The target is a DUF3795 domain-containing protein, or possibly one domain of it: MSRISNNLVAPCGMNCGICQAYLRKENKCPGCFSGRKVNGEPIKCGRRLCKERKGDFCFECDKFPCDSIKRLDKRYREKYGMSEIENLEYIRDCGIEKFVKHEQKKWQSDKGTLCVQDKKYYK

The starting design is a 79-residue minibinder: QIVDFDEIEDEIFDFLEQNQGYERDMDIFFAIEAAADEVPEGTLEEIAQALYDNLKYYGITSVSLEELYERMEKALQQQ

A model of the two together, with the target as the first chain:
């Protein structure tokens, strides 16, 4: 079981450590920062590729929360019950280290890591 | 007419999930995210083309442009 770590937290606030694409056995995504491929192609994502961000996270952009992050956030809230904007606000207010510890406690246990999309545990 | 991608997304995701299987959910999600980033609103032809291209990008090649267009039309009619 891989521990959730700072480098698995994407600029958009997604915890890649709980993503099915990261956790699955086949065609694994290595997380946003690695630039690695899914099905041989780089992941296309407007938040990852955004050039207006002035730091590591979208809350460091003058336009935060922009329409792009709001669309992503709405989709995750409605489909998976998780909010990137709430994660970003937590990181901004409390720091990345506290956020990561919170996420480890919330999503990881002796059962493994709970996937946000399919609600299955992955070891 | 101009359509907001968000209005048809849930029906299209469900169709693709049924067609491709749950293990492809994140490939479908990445394709939809990319298409919505490229064409957040547009004609159904523009949206269907963007999704078709992004599905191929992520390795989903068995769904035709015509199927996507028809399902998007159906999703709008159910609004």
């Amino acid at each position: 079981m891989s521990r959730i770590s700072n480098n698995l937290v994407a600029p958009c606030g997604m915890n890649c450590g709980i993503c099915q694409a990261y956790l699955r056995k086949e065609n694994k995504c290595p997380g946003c920062f690695s630039g690695r491929k899914v099905n041989g192609e780089p992941i296309k994502c407007g938040r990852r590729l955004c050039k207006e961000r002035k730091g590591d996270f979208c809350f460091e952009c003058d336009k935060f929360p922009c329409d792009s992050i709001k669309r992503l956030d709405k989709r995750y809230r409605e489909k998976y019950g998780m909010s990137e904007i709430e994660n970003l606000e937590y990181i901004r207010d409390c720091g990345i280290e506290k956020f990561v510890k919170h996420e480890q406690k919330k999503w990881q246990s002796d059962k493994g890591t709970l996937c946000v999309q399919d609600k299955k545990y992955y070891k | 007419q101009i359509v907001d991608f968000d209005e048809i997304e849930d029906e299209i995701f469900d169709f693709l999930e049924q067609n491709q299987g749950y293990e492809r959910d994140m490939d479908i999600f990445f394709a939809i995210e990319a298409a919505a980033d490229e064409v957040p609103e547009g004609t159904l032809e523009e949206i269907a083309q963007a999704l078709y291209d992004n599905l191929k990008y992520y390795g989903i090649t068995s769904v035709s442009l015509e199927e996507l267009y028809e399902r998007m039309e159906k999703a709008l009619q159910q609004q």

The site is rich in positive charge. Target Arg71, Arg75 and Lys79 lie on a helical surface with Leu72, Tyr76 and Tyr80, while nearby loops present Arg24, Lys44 and Arg47. The binder lays its second helix across this site, flanked by its first and third. All structures and effects on binding described here come from computation, with no experiment behind them. Each mutant is built on and compared with the incumbent, the best design so far.

## Glu23 to Gln and Gly59 to His

With Glu23 to Gln and Gly59 to His, predicted binding comes out about equal to the incumbent's. Both positions lie in binder loops. Glu23 only grazes target Gln20 and Arg24, and glutamine makes no lasting contact. His59 packs against target Asn39, which glycine only brushes, and hydrogen-bonds to its backbone. The pair is not kept.

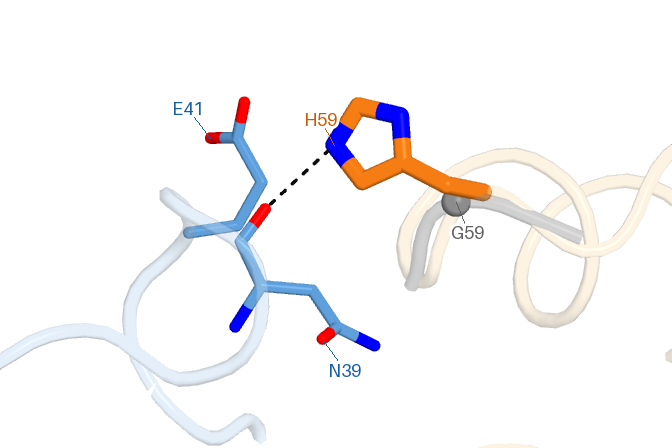
Gly59 to His beside target Asn39 and Glu41, with the old side chain gray, the new one orange and target residues blue. Only one of the repeated predictions is pictured each time, with dashes for its possible hydrogen bonds; a bond that most other predictions lack is treated as absent in the text.

## Glu23 to Met

The model suggests that Glu23 to Met leaves affinity where it was. Methionine skims target Gln20 and Arg24 just as glutamate does, so its hydrophobic side chain apparently finds little to cover. Glu23 stays.

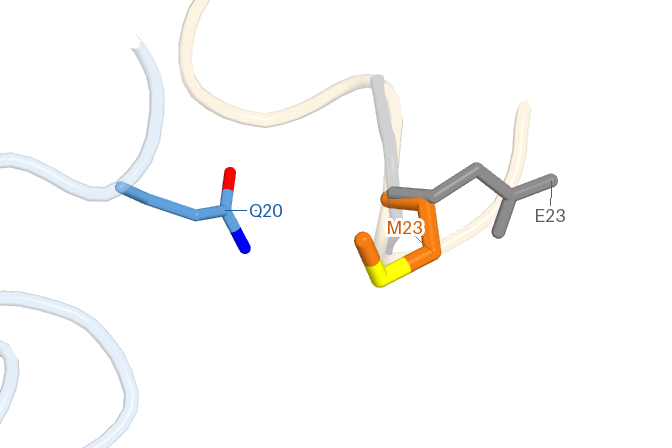
Glu23 to Met beside target Gln20.

## Asp27 to Asn

Next to the incumbent, the Asp27 to Asn mutant is predicted to bind equally well. This second-helix position trades a salt bridge with target Arg24 for a hydrogen bond. Binder Asp25 takes up a bridge to that arginine, which may compensate. Asp27 is retained.

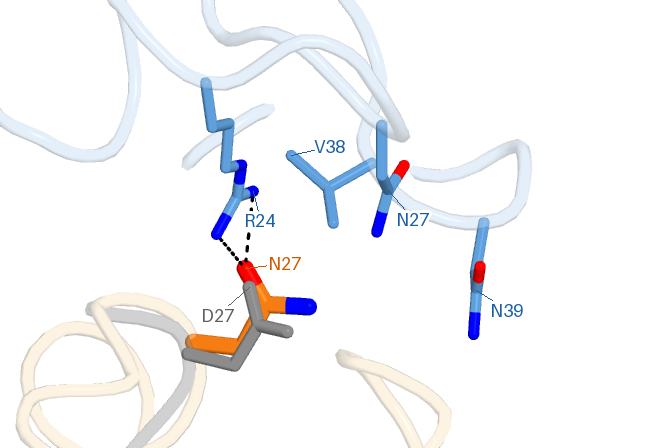
Asp27 to Asn with target Arg24, Asn27, Val38 and Asn39.

## Gly59 to Ala

Gly59 to Ala is probably indistinguishable from the incumbent in modelled binding. The added methyl group leaves this loop position only marginally in touch with target Asn39. Glycine remains.

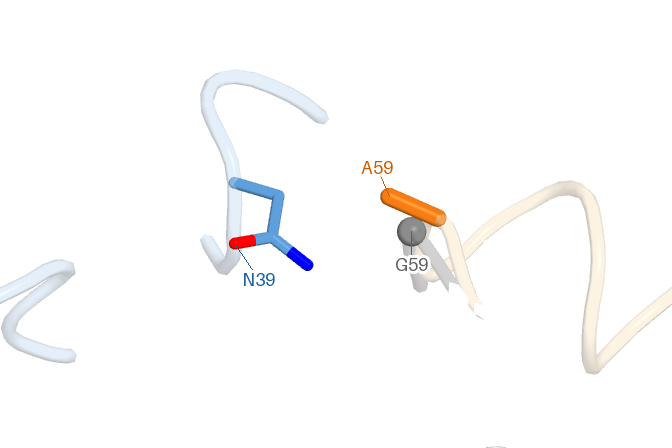
Gly59 to Ala beside target Asn39.

## Glu33 to Lys

Against the incumbent, the Glu33 to Lys mutant loses on predicted affinity. From the second helix, Glu33 forms salt bridges with target Arg47 and Arg75. Lysine makes only glancing contact there, and binder Asp37 also lets go of target Arg71. A positive charge among these arginines likely replaces attraction with repulsion, and the mutant is discarded.

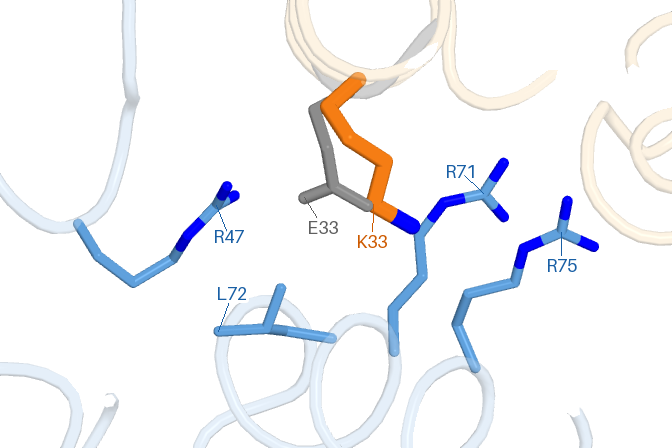
Glu33 to Lys among target Arg47, Arg71, Leu72 and Arg75.

## Asp37 to Lys

From what the model says, Asp37 to Lys likely diminishes binding. One helical turn beyond position 33, Asp37 pairs with target Arg47 and Arg71 and hydrogen-bonds to the backbone of Gly46. Lysine holds no steady contact, presumably because it faces the same positive cluster. Binder Asp6 and Glu9 pick up Arg71, but this is not enough, and Asp37 stays.

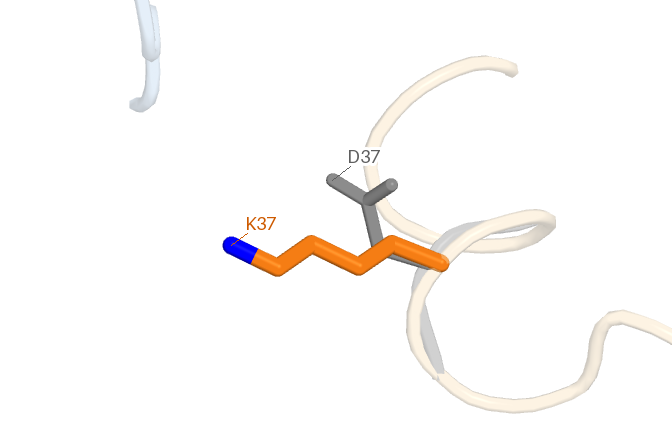
Asp37 to Lys, with the old binder laid onto the new pose and no target residue close enough to draw.

## Pro40 to Trp

With Pro40 to Trp, computed binding is about level with the incumbent's. Proline, in the loop after the second helix, hardly reaches target Arg71, whereas tryptophan rests on target Asp67 and Ser68. These small polar residues may offer an aromatic ring little reward. The replacement is not adopted.

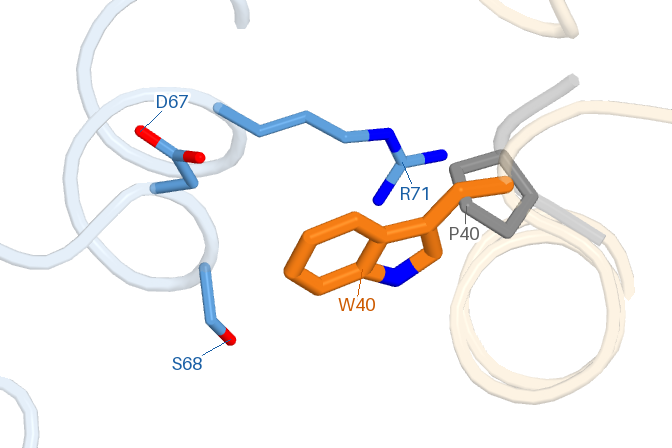
Pro40 to Trp near target Asp67, Ser68 and Arg71.

## Asp6 to Lys

The model suggests that Asp6 to Lys leaves affinity essentially unchanged. Asp6, on the first helix, lies at the fringe of target Arg71 and Arg75. Lysine packs on Arg71, bringing like charges together, and binder Asp37 loses its salt bridges. The contacts do not explain why this costs so little. Asp6 is kept.

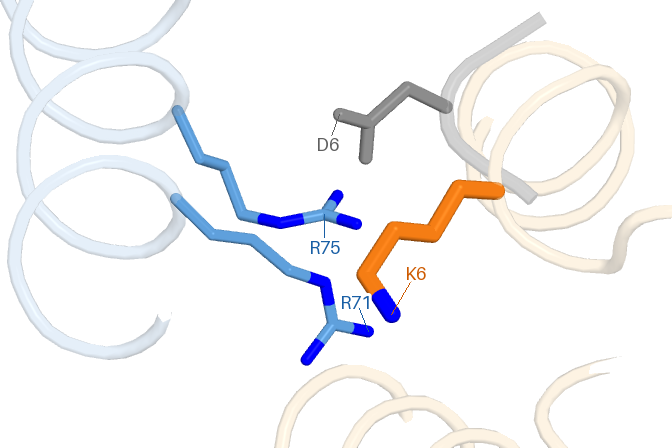
Asp6 to Lys beside target Arg71 and Arg75.

## Glu17 to Lys

Next to the incumbent, the Glu17 to Lys mutant is predicted to bind better. Neither side chain at this first-helix position makes steady contact with the target, so the effect appears indirect. Binder Asp10 and Phe29 now engage target Lys79, and the backbone of Glu23 hydrogen-bonds to target Arg24, while Met26 and Phe29 lose some packing elsewhere. The binder may settle slightly differently, though the contacts give no clear cause. This mutant becomes the incumbent.

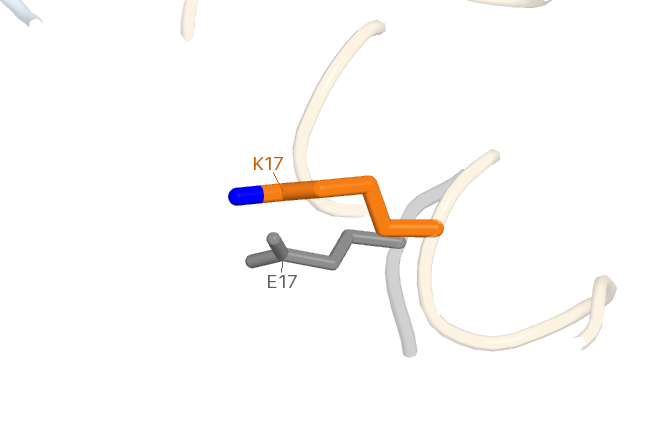
Glu17 to Lys, with no target residue close enough to draw.

## Tyr57 to Gln

Tyr57 to Gln probably cannot be told apart from the incumbent in predicted affinity. On the third helix, tyrosine lies against target Glu41, Pro42 and Lys44 and hydrogen-bonds to the Pro42 backbone. Glutamine gives up the packing but keeps that bond, and its own backbone bonds to target Asn39. The ring therefore seems dispensable, but the incumbent stands.

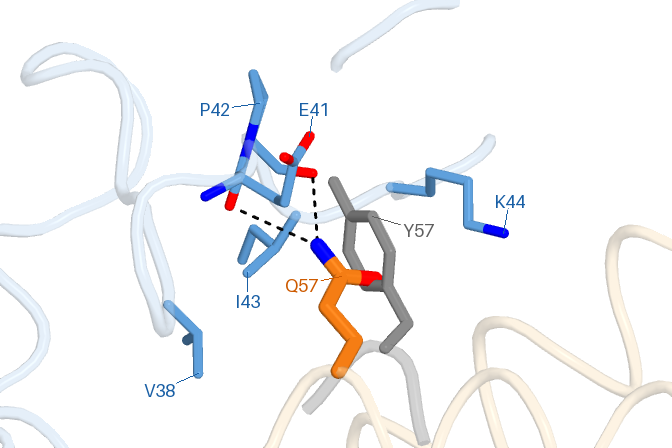
Tyr57 to Gln against target Val38, Glu41, Pro42, Ile43 and Lys44.

## Glu23 to Gln

Against the incumbent, the Glu23 to Gln mutant loses on computed affinity. The backbone hydrogen bond to target Arg24 that appeared with Lys17 fades to a faint contact. Glutamate may help hold the loop near that arginine. Earlier replacements here had no such bond to lose, which could explain their neutral results. Glu23 remains.

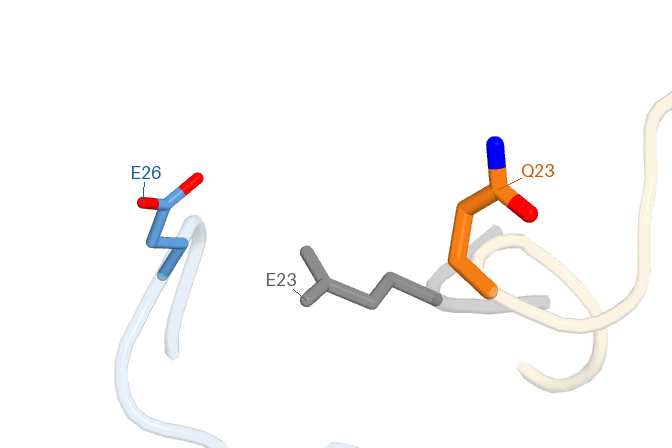
Glu23 to Gln near target Glu26.

## Glu33 to Asp

From what the model says, Glu33 to Asp likely enhances binding. In the incumbent, glutamate pairs with target Arg47 and packs on Leu72. Aspartate, shorter by one methylene, bridges Arg47 and Arg75. Binder Phe29 regains Leu72, and Asp37 trades its bond to target Gly46 for Ser68 and Arg71. The shorter acid seems to keep the needed charge while letting its neighbors fit better. Asp33 joins Lys17 in the new incumbent.

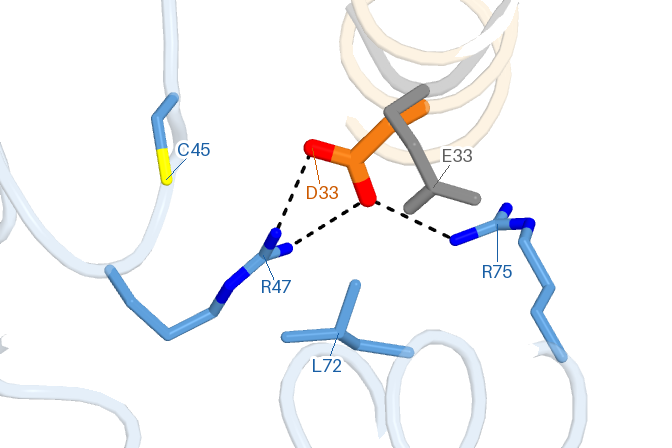
Glu33 to Asp among target Cys45, Arg47, Leu72 and Arg75.

## Tyr58 to Phe

With Tyr58 to Phe, predicted binding comes out much like the incumbent's. This third-helix tyrosine packs on target Val38 and hydrogen-bonds to the backbone of Lys44. Phenylalanine lacks the hydroxyl and packs on Lys44 instead, suggesting that the ring alone suffices. Tyr58 stays.

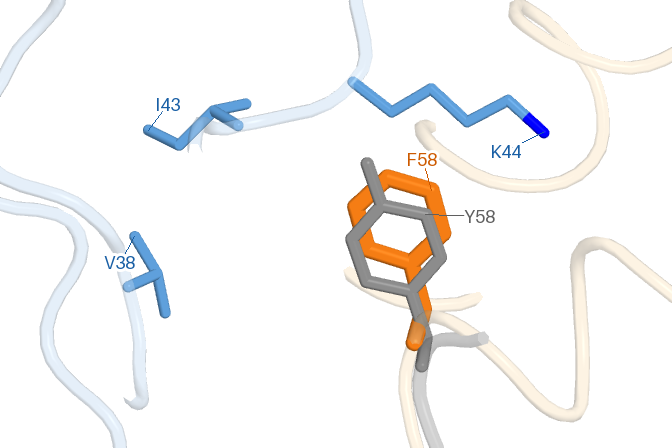
Tyr58 to Phe beside target Val38, Ile43 and Lys44.

## Phe30 to Arg

The model suggests that Phe30 to Arg leaves affinity far lower than before. Phe30, on the second helix, covers target Ala21. Arginine lies against target Cys29 and Ile43 instead and brings its charge close to Arg24. Losing a hydrophobic contact while adding repulsion plausibly accounts for the large drop. The mutant is rejected.

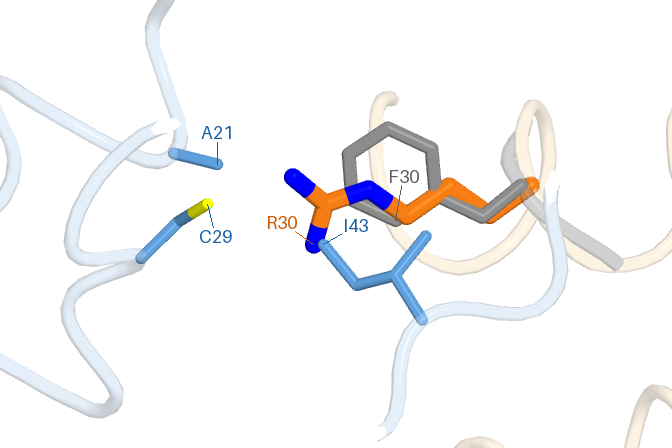
Phe30 to Arg with target Ala21, Cys29 and Ile43.

## Asp10 to Ser and Tyr57 to Gln

Next to the incumbent, the mutant combining Asp10 to Ser with Tyr57 to Gln is predicted to bind better. On the first helix, Asp10 pairs with target Lys79 but also sits near the like-charged Glu78. Serine hydrogen-bonds to Lys79 without that conflict, while binder Glu9 shifts its salt bridge to Lys79 and Asp6 takes over Arg75. Gln57 again sheds the ring's packing and keeps the bond to target Pro42.

Relief of repulsion is a plausible explanation, since Gln57 alone was neutral in an earlier design. Ser10 is untested alone, however, so the gain belongs to the pair. Both replacements enter the incumbent.

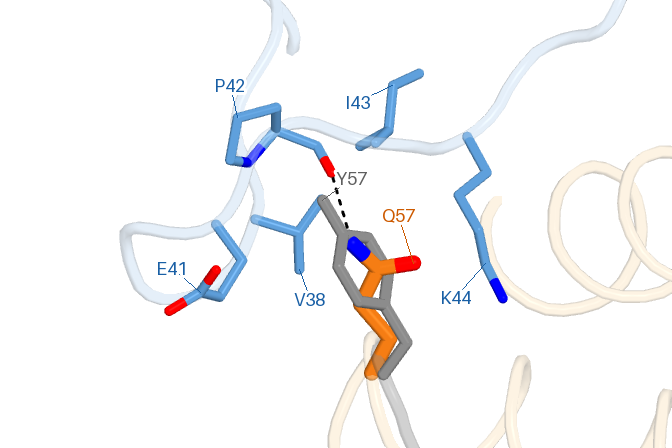
Tyr57 to Gln beside target Val38, Glu41, Pro42, Ile43 and Lys44.

## Tyr58 to Phe alongside Gln57

Tyr58 to Phe is probably on a par with the new incumbent in modelled binding. Tyrosine now packs on target Val38 and Ile43 with no hydrogen bond to Lys44, and phenylalanine retains the Ile43 contact. The hydroxyl again appears to matter little, and the incumbent is unchanged.

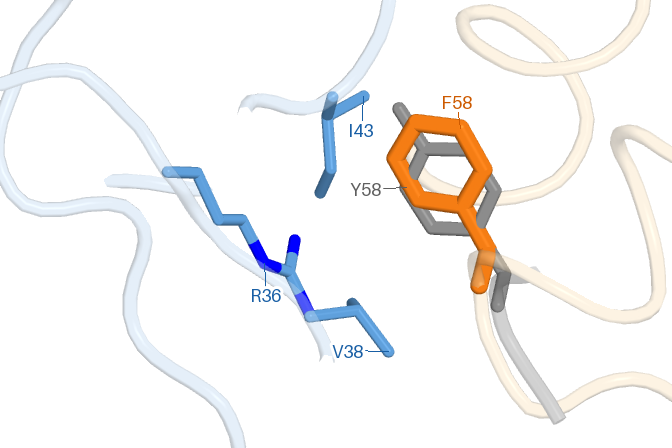
Tyr58 to Phe with target Arg36, Val38 and Ile43.

## Asp33 to Glu

Against the incumbent, the Asp33 to Glu mutant loses on predicted affinity. The longer side chain abandons the salt bridges with target Arg47 and Arg75 and lies on Leu72, which binder Phe29 no longer covers. Asp37 also loses target Ser68. This reversal supports the idea that length matters here as well as charge. Asp33 is retained.

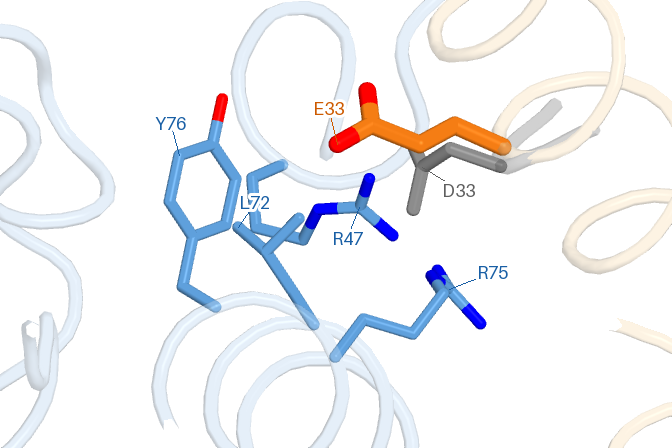
Asp33 to Glu among target Arg47, Leu72, Arg75 and Tyr76.

## Glu23 to Gln and Glu38 to Asp

From what the model says, Glu23 to Gln with Glu38 to Asp likely has no effect on binding. Position 23 has no backbone bond to lose in this incumbent, and either residue merely brushes target Gln20 and Arg24. On the second helix, Asp38 keeps the salt bridge with target Lys44 but loses glutamate's packing against it, and binder Asn54 loses its hydrogen bond there. Neither replacement is kept.

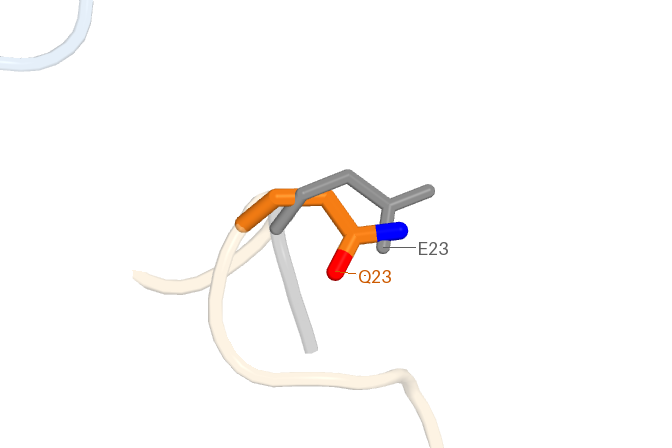
Glu23 to Gln, with no target residue close enough to draw.

## What the target wants

The best design carries Asp10 to Ser, Glu17 to Lys, Glu33 to Asp and Tyr57 to Gln. It is predicted to bind far better than the starting design, with a confidently modelled interface: QIVDFDEIESEIFDFLKQNQGYERDMDIFFAIDAAADEVPEGTLEEIAQALYDNLKQYGITSVSLEELYERMEKALQQQ

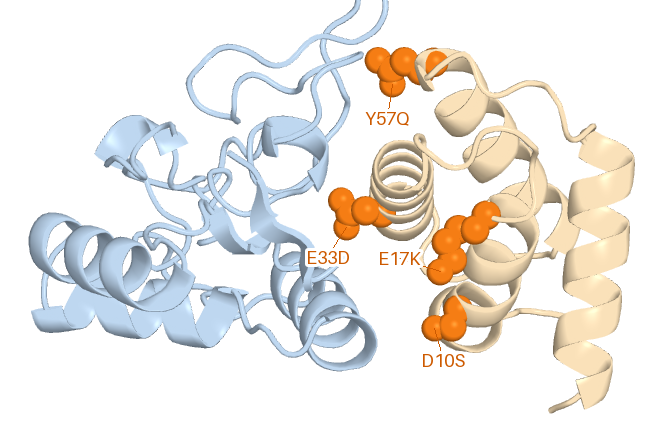
The final complex, with the target pale blue, the binder pale orange and side chains that differ from the start as orange spheres.

The predictions favor a second helix that presents acids to the target's arginines, with aromatic residues alongside. Position 33 does best with the short aspartate between target Arg47 and Arg75, and Asp37 complements it at Arg47, Arg71 and Ser68. Phe30 covers target Ala21. Phe29 spans the surface from target Leu72 to Tyr80, though its importance is inferred from contacts alone.

Around this core, the models accept an acid or amide at binder position 27 facing Arg24, an acid at 38 facing Lys44, and either aromatic residue tried at 58. They favor Ser10 together with Gln57, and Lys17 away from the interface. Extra bulk at loop positions 40 and 59 brings no predicted gain, and glutamate is the safer choice at 23. Above all, the predictions argue against positive charge at binder positions 30, 33 and 37.